Nanobody design against the E2 component of 2-oxoglutarate dehydrogenase

A histidine, set between a threonine and a glutamate on a β-strand, marked the binding site on this target, the E2 component (dihydrolipoamide succinyltransferase) of 2-oxoglutarate dehydrogenase from Nitrobacteraceae. The binder was a nanobody. Nothing was measured: the structures were computed, and each change was judged by how a prediction model scored the interface.

Target sequence: MITQIHVPTISNAGPKLSVGRWFKRVGDPVTVQEPLVEIETDNVTHEIHAPVTGVLSQISVKAGASVECGMVLGNISLF

Starting nanobody: QVQLVESGGGLVQTGGSLRLSCAASGRLSPDTYLGWFRQAPGKEREFVSSIPWSGLSIFYANSVKGRFTISRDNAKNTVYLQMNSLKAEDTAVYYCAALKYPGNYPMTAENVDYWGQGTQVTVSS

Co-folded model of the target and the binder:
Amino acid sequence: MITQIHVPTISNAGPKLSVGRWFKRVGDPVTVQEPLVEIETDNVTHEIHAPVTGVLSQISVKAGASVECGMVLGNISLF
Amino acid sequence: QVQLVESGGGLVQTGGSLRLSCAASGRLSPDTYLGWFRQAPGKEREFVSSIPWSGLSIFYANSVKGRFTISRDNAKNTVYLQMNSLKAEDTAVYYCAALKYPGNYPMTAENVDYWGQGTQVTVSS
């Protein structure tokens, strides 16, 4: 079973969102609530934490890349 | 009815650390965001950080990113702000904030439902 990680809706972010950094690499185990990835805007940074415990099985969008709301950032596979 | 009580403020030198706490009385729903704002003399109250009940979607003002860490303990109805590498610009009254129905992210000074009374943080050079 796979859980997708999406770019959330962030009001007041302006038209430009980007991935800041990933805290984990593909293949790394992740624990629920552990930091996964940052989404940067002009004025705030959104820190997305793991919704489930599993393995970060895919990074779909690299650090530094532009993103839009609703885009898939990566996947967590359950053990 | 929710009441918010801040603690942990004080005087600290540049580069120092403080940890703020905010205890909420009353029942908080799983939809409630908790957060921190601050207001320096002569300035508008500005957003610092927010955290939902789940802890999964944390926001930081870019001015504090990497230096401040928000966390919450849902069993204690308490939110914390760990402030490291403090600068003179961080001097302000810090207010705990709660937003019961966030509907639209993010937390703003205009949409907050409950404010604490504030705790003074003073960073001296």

Numbering runs sequentially along each chain rather than by an antibody scheme. In the starting model, the nanobody's Leu56, Ile58 and Tyr60 formed backbone hydrogen bonds with target His49, Glu47 and Thr45, like neighbouring strands of a sheet. Its Ser57 and Phe59 lay against that histidine, target His46. Each candidate was made from the parent sequence, the best design up to that point, and compared with it.

Ser54→Arg with Phe59→Lys, both in CDR2, gave a much lower predicted affinity. Ser54 had hydrogen-bonded to target Gln33 through the backbone, and Phe59 had packed against target Ile10 and His46. The candidate could not be placed reliably and was dropped. A charged lysine may be a poor substitute for a ring on that partly nonpolar patch, though the arginine could also have been responsible.

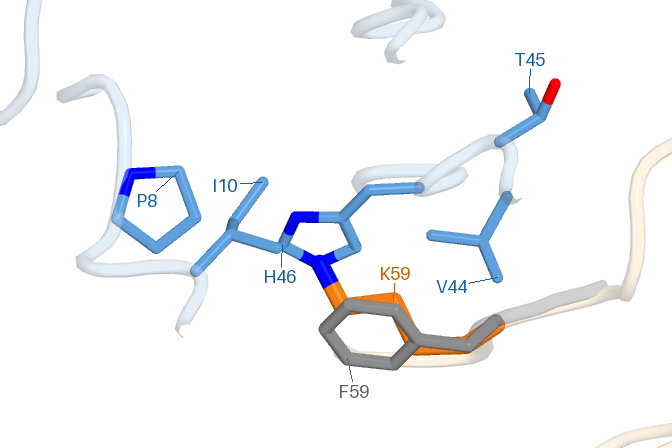
Phe59→Lys laid onto the parent's pose near target Ile10, Val44 and His46, with the old side chain gray, the new one orange and target residues blue. Each close-up shows one of several predicted models, with close polar atoms joined by dashes; some don't hold up in repeat predictions, and the text doesn't count them.

Gly55→Asn with Phe59→His also underperformed badly in silico. Gly55 had only grazed target His49, and no dependable binding mode emerged for the new residues. Histidine keeps a ring at position 59 but makes it polar, which may have been costly, although its effect could not be separated from that of the asparagine.

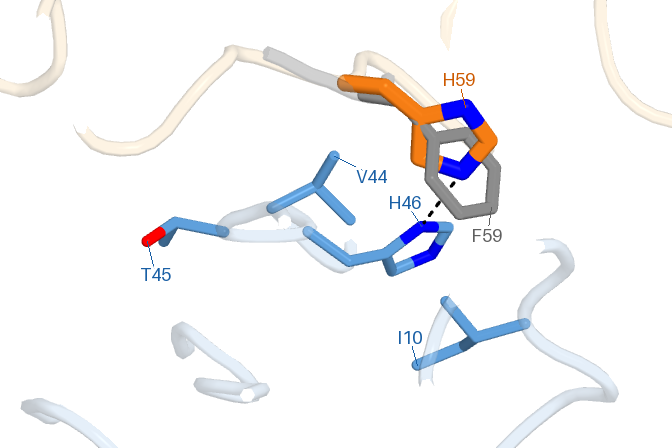
Phe59→His beside target Ile10, Val44, Thr45 and His46.

Ile58→Asp in CDR2 and Pro106→Thr in CDR3 together brought a large predicted loss. Ile58 had paired its backbone with target Glu47, while Pro106 had brushed target Ser11 and Asn12. The resulting complex was too uncertain to interpret. Repulsion between the aspartate and Glu47 is one possible cause.

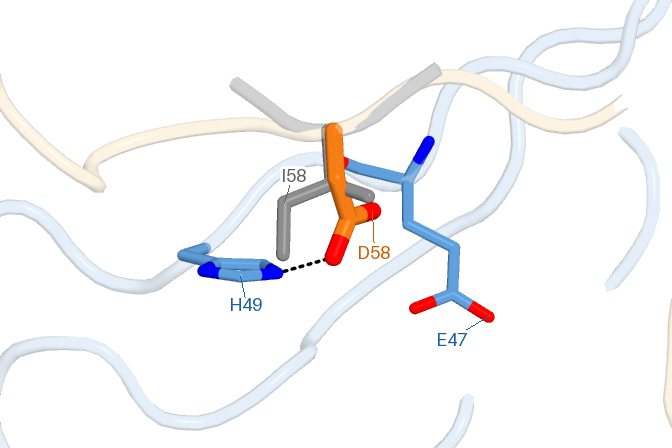
Ile58→Asp near target Glu47 and His49.

Ile58→Thr alone was far inferior by the score. Threonine is branched like isoleucine and could in principle keep the backbone bonds to target Glu47, yet the model found no convincing arrangement. This suggests that even an uncharged polar group was unwelcome here.

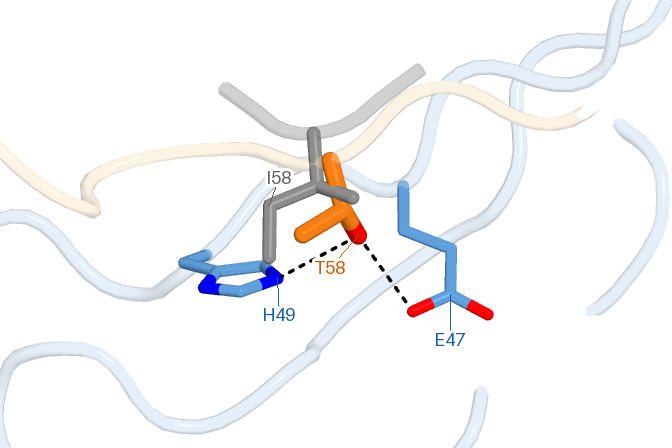
Ile58→Thr near target Glu47 and His49.

Phe59→Leu left predicted affinity about unchanged. Leucine still packed against target His46 but no longer reached Ile10. The nanobody's Ser57 lost its packing on His46, while its Tyr60 gained contact with target Glu47. A nonpolar side chain apparently sufficed without a ring, but the starting sequence remained the parent.

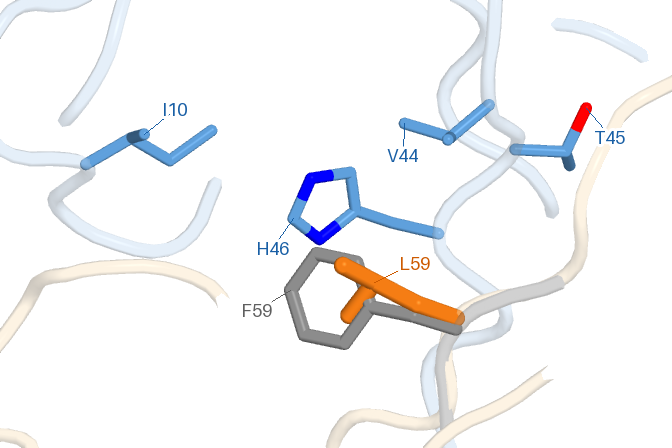
Phe59→Leu among target Ile10, Val44, Thr45 and His46.

With Ser57→Leu in CDR2, the nanobody was expected to be a much weaker binder. The serine had both hydrogen-bonded to and rested against target His46, and its replacement left no trustworthy model of the complex. Leucine has no polar side-chain group and may also have been too bulky.

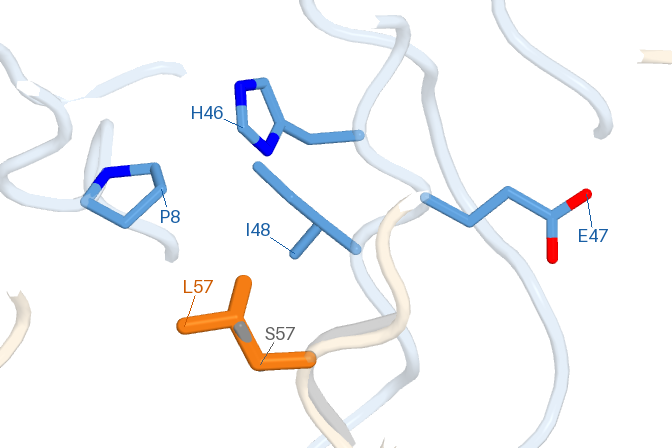
Ser57→Leu near target Pro8, His46, Glu47 and Ile48.

Gly55→Ala with Ile58→Ala outperformed the parent sequence in silico. Ala55 made a backbone hydrogen bond to target His49, which glycine had only skimmed, and Ala58 preserved the pairing with target Glu47. The nanobody's Phe59 and Tyr60 gained packing on target Val44 and Glu47, respectively, while its Leu56 stopped packing on His49. Small nonpolar residues may have let the strands settle together, though neither alanine was tested alone. Both were carried forward.

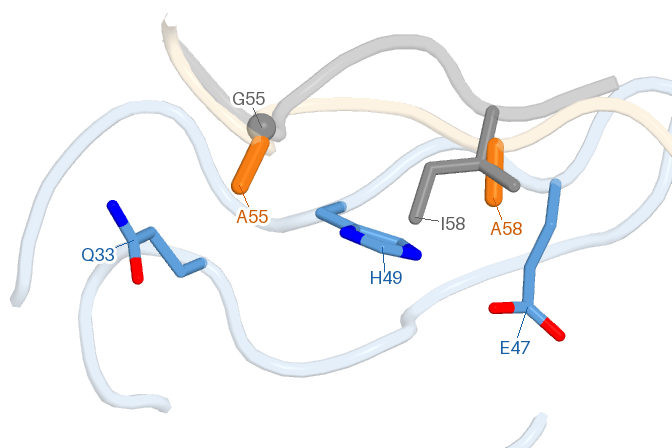
Ile58→Ala and Gly55→Ala with target Gln33, Glu47 and His49.

Predicted affinity was far lower for Leu56→Ser in CDR2 combined with Asn104→Tyr in CDR3. Ser56 kept the backbone pairing with target His49 and packed against it, but gave up leucine's contacts with target Gln33 and Pro51. Tyr104 leaned on target Ser11, which asparagine had scarcely reached. Hydrogen bonds from the nanobody's Ser54, Ala55 and Asn62 to target Gln33, His49 and Thr41 also disappeared. The pair seemed to loosen both ends of the interface, but neither substitution could be singled out.

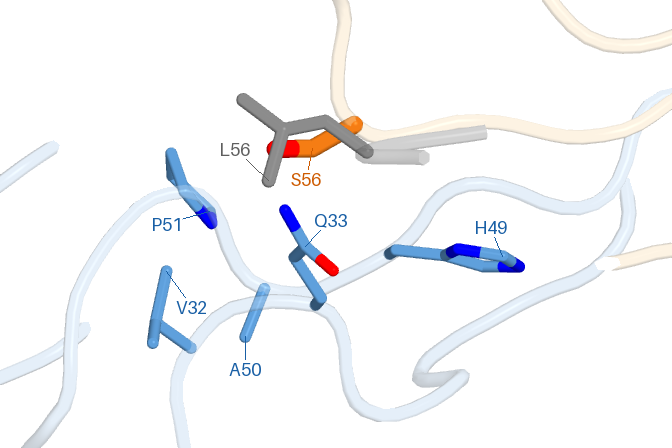
Leu56→Ser near target Val32, Gln33, His49 and Pro51.

Leu56→Gln with Ala58→Thr produced a large predicted loss. The parent's residues had paired with target His49 and Glu47, but the candidate had no reliable placement. Threonine at position 58 had already been damaging alone, so it may account for the result without any contribution from glutamine.

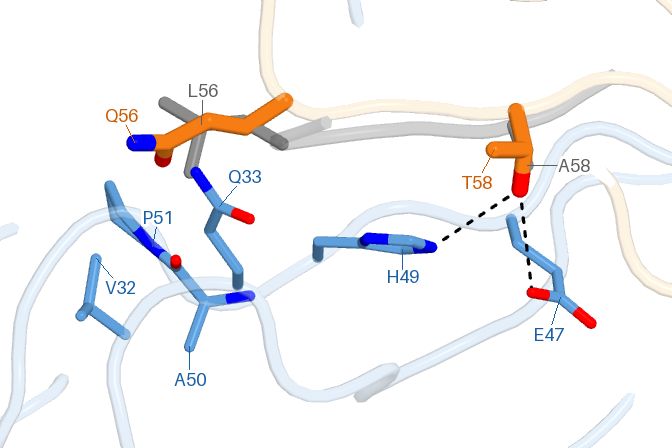
Leu56→Gln and Ala58→Thr near target Gln33, Glu47, His49 and Pro51.

Leu99→Phe in CDR3 was superior by the score and entered the parent sequence. Neither residue touched the target consistently, and the only contact change was that the nanobody's Tyr105 left target Ser11. The contacts did not explain the gain, though an effect on the shape of CDR3 is conceivable.

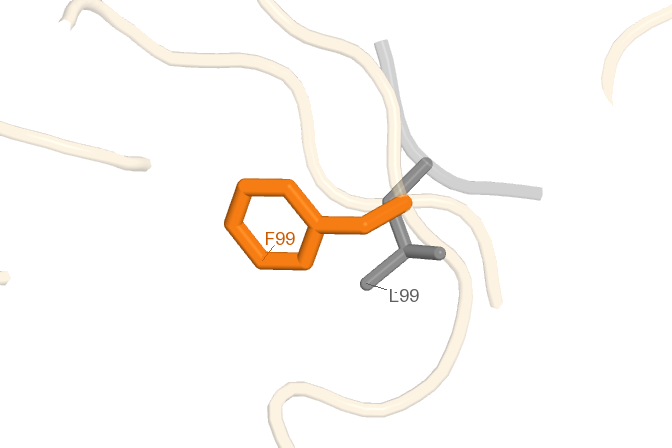
Leu99→Phe, with no target residue close enough to be drawn.

Phe59→Val with Tyr101→Phe in CDR3 performed about as well as the parent in silico and was not retained. Valine maintained the packing on target Val44 and His46, again suggesting tolerance for a smaller hydrophobic residue. Phe101 reached target Ser11, where tyrosine had made no lasting contact, while the nanobody's Ser57 lost its packing on His46.

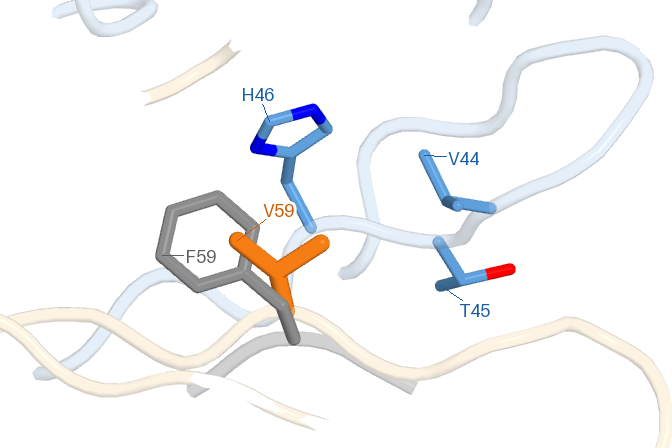
Phe59→Val beside target Val44, Thr45 and His46.

Ser57→Asp made no appreciable difference to predicted affinity, so serine stayed. Aspartate reproduced both the hydrogen bond and the packing with target His46. A short side chain with an oxygen able to reach the imidazole seemed adequate, and the charge offered no evident advantage.

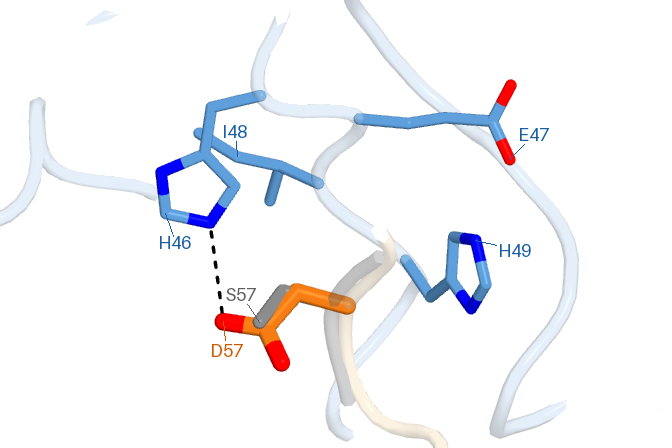
Ser57→Asp beside target His46, Glu47, Ile48 and His49.

Pro102→Asp with Met107→Phe, both in CDR3, yielded a predicted gain, and both were kept. Neither original residue had engaged the target steadily. Asp102 just reached target Ser11, while Phe107 packed against target Val44, joining the nanobody's Phe47 and Phe59. Extra nonpolar cover for that valine is a plausible explanation, although the pair was not separated.

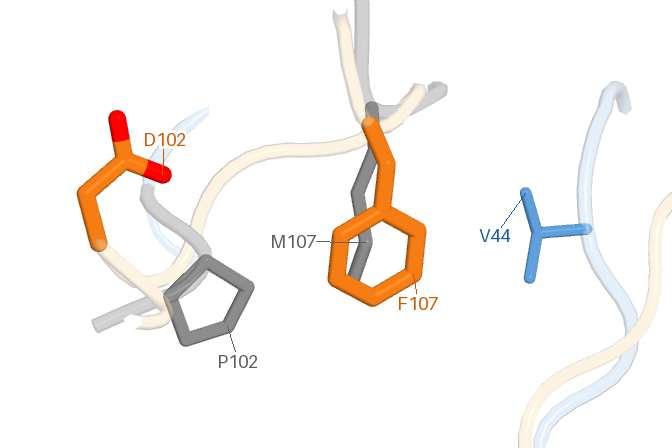
Met107→Phe and Pro102→Asp, with target Val44.

The candidate carrying Ser54→Asp and Pro106→Asp was expected to be a stronger binder and became the parent sequence. Asp54 kept the backbone hydrogen bond to target Gln33, and Asp106 lost proline's glancing contacts with target Asn12, Asn43 and Val44. The new contacts came from the neighbouring Tyr105, which now also packed on target Pro15 and Leu17. Removing the proline may have freed CDR3 to seat this tyrosine, but Asp54 could have contributed too.

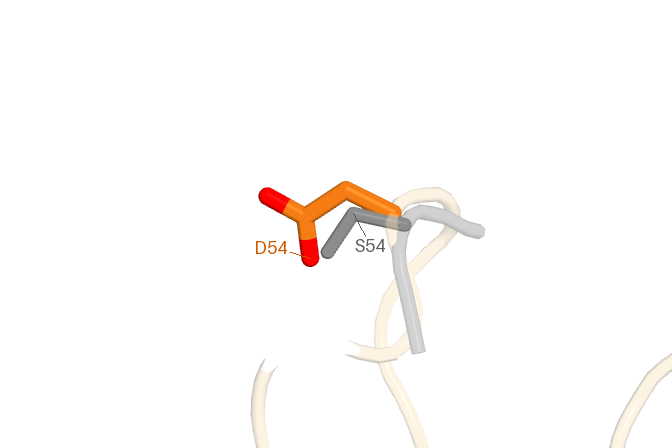
Ser54→Asp, with no target residue close enough to be drawn.

Phe59→Leu with Tyr105→Ser was far inferior by the score. Leu59 retained the packing on target Val44 and His46. Tyr105 had touched target Ile10, Pro15, Leu17, Thr41 and His46 and hydrogen-bonded to that histidine, whereas serine held none of these contacts. The nanobody's Ser57 also lost its bond to His46. Since Phe59→Leu had been neutral in an earlier parent, removal of the tyrosine was the likelier cause.

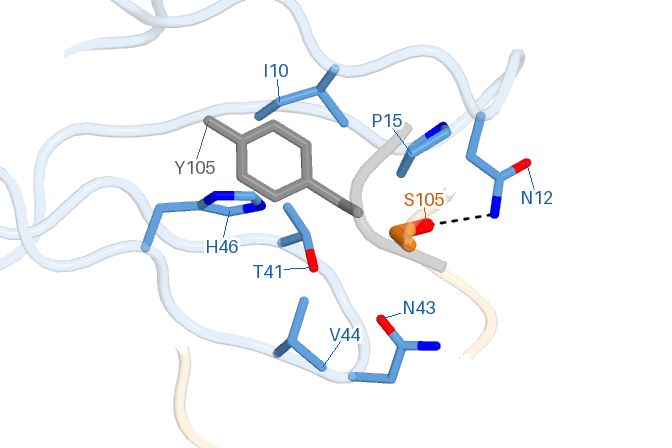
Tyr105→Ser near target Ile10, Pro15, Thr41 and His46.

Tyr105→Lys with Phe107→Ile lowered predicted affinity. Lysine traded all the tyrosine's contacts for a backbone hydrogen bond to target Ser11, and isoleucine lost touch with target Val44. The nanobody's Gly103 also bonded to Ser11, while its Ser57 lost the hydrogen bond to target His46. The new polar contacts apparently could not make up for the missing aromatic packing.

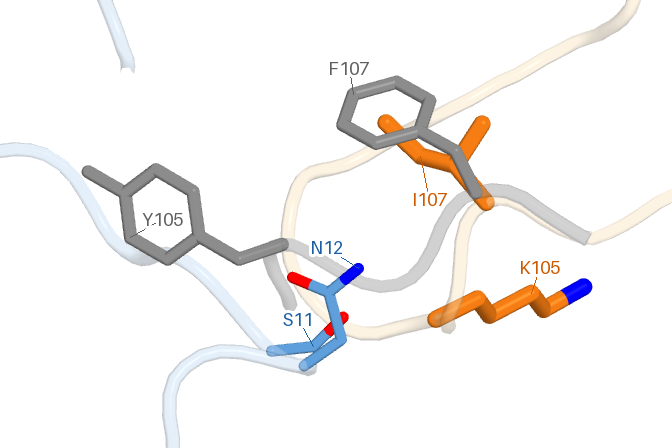
Tyr105→Lys and Phe107→Ile, with the old binder laid onto the new pose near target Ser11 and Asn12.

Ser57→Thr underperformed in silico. Despite keeping a hydroxyl, threonine lost hold of target His46 and only brushed Glu47, Ile48 and His49. The nanobody's Tyr105 lost its contacts with His46 and target Leu17, while its Asp102 and Gly103 formed hydrogen bonds with target Ser11. The added methyl group may have crowded the space around the histidine, disturbing CDR3 as well as CDR2.

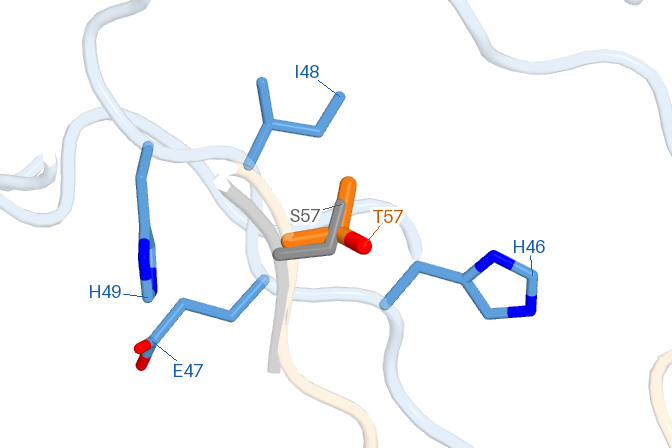
Ser57→Thr beside target His46, Glu47, Ile48 and His49.

Leu56→Ser alone was level with the parent by the score and was not adopted. The backbone pairing with target His49 survived, although leucine's packing on target Gln33 and Pro51 was lost, as was the contact between the nanobody's Ala55 and Gln33. The side chain therefore seemed dispensable here. The earlier loss with Ser56 may have come from Asn104→Tyr, from the combination, or from the different parent.

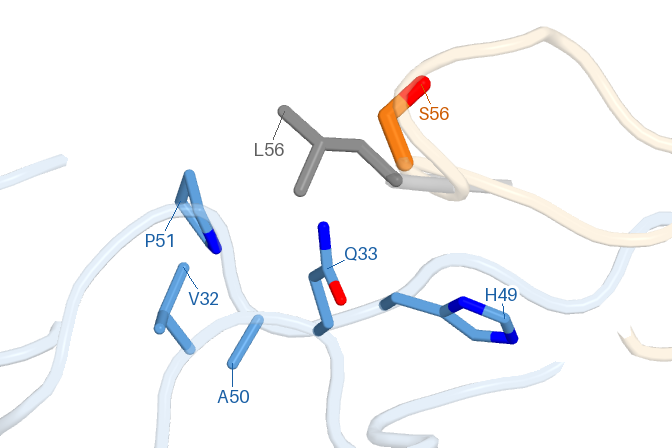
Leu56→Ser near target Val32, Gln33, His49 and Pro51.

The best design overall carried Ser54→Asp, Gly55→Ala, Ile58→Ala, Leu99→Phe, Pro102→Asp, Pro106→Asp and Met107→Phe. Its interface was modelled with confidence, and its predicted affinity was far higher than that of the starting nanobody.

Final nanobody: QVQLVESGGGLVQTGGSLRLSCAASGRLSPDTYLGWFRQAPGKEREFVSSIPWDALSAFYANSVKGRFTISRDNAKNTVYLQMNSLKAEDTAVYYCAAFKYDGNYDFTAENVDYWGQGTQVTVSS

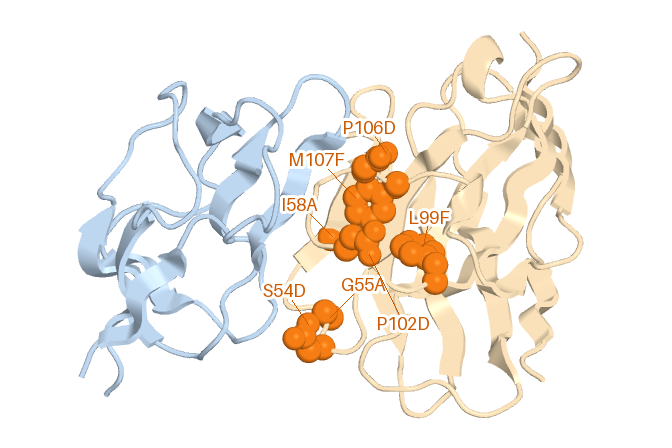
The final complex, with the target pale blue, the binder pale orange and side chains that differ from the start shown as orange spheres.

The predictions favoured a binder that paired its backbone at positions 56, 58 and 60 with target His49, Glu47 and Thr45, and surrounded target His46 with side chains. That meant a short polar residue at 57 (serine or aspartate), a hydrophobic one at 59 (phenylalanine, leucine or valine), and tyrosine at 105, which also covered target Ile10, Pro15 and Leu17. Alanines at 55 and 58 were favoured together, and the best design had phenylalanines at 47 and 107 against target Val44. Framework Asn62 hydrogen-bonded along target Thr41 to Thr45, and Lys65 formed a salt bridge with target Glu40, though no framework position was varied.

The predictions argued against leucine or threonine at 57 and threonine at 58. On the less certain evidence of paired substitutions, they also disfavoured aspartate at 58, lysine or histidine at 59, and replacing Tyr105. Added hydrogen bonds to target Ser11 did not compensate for lost contacts around His46.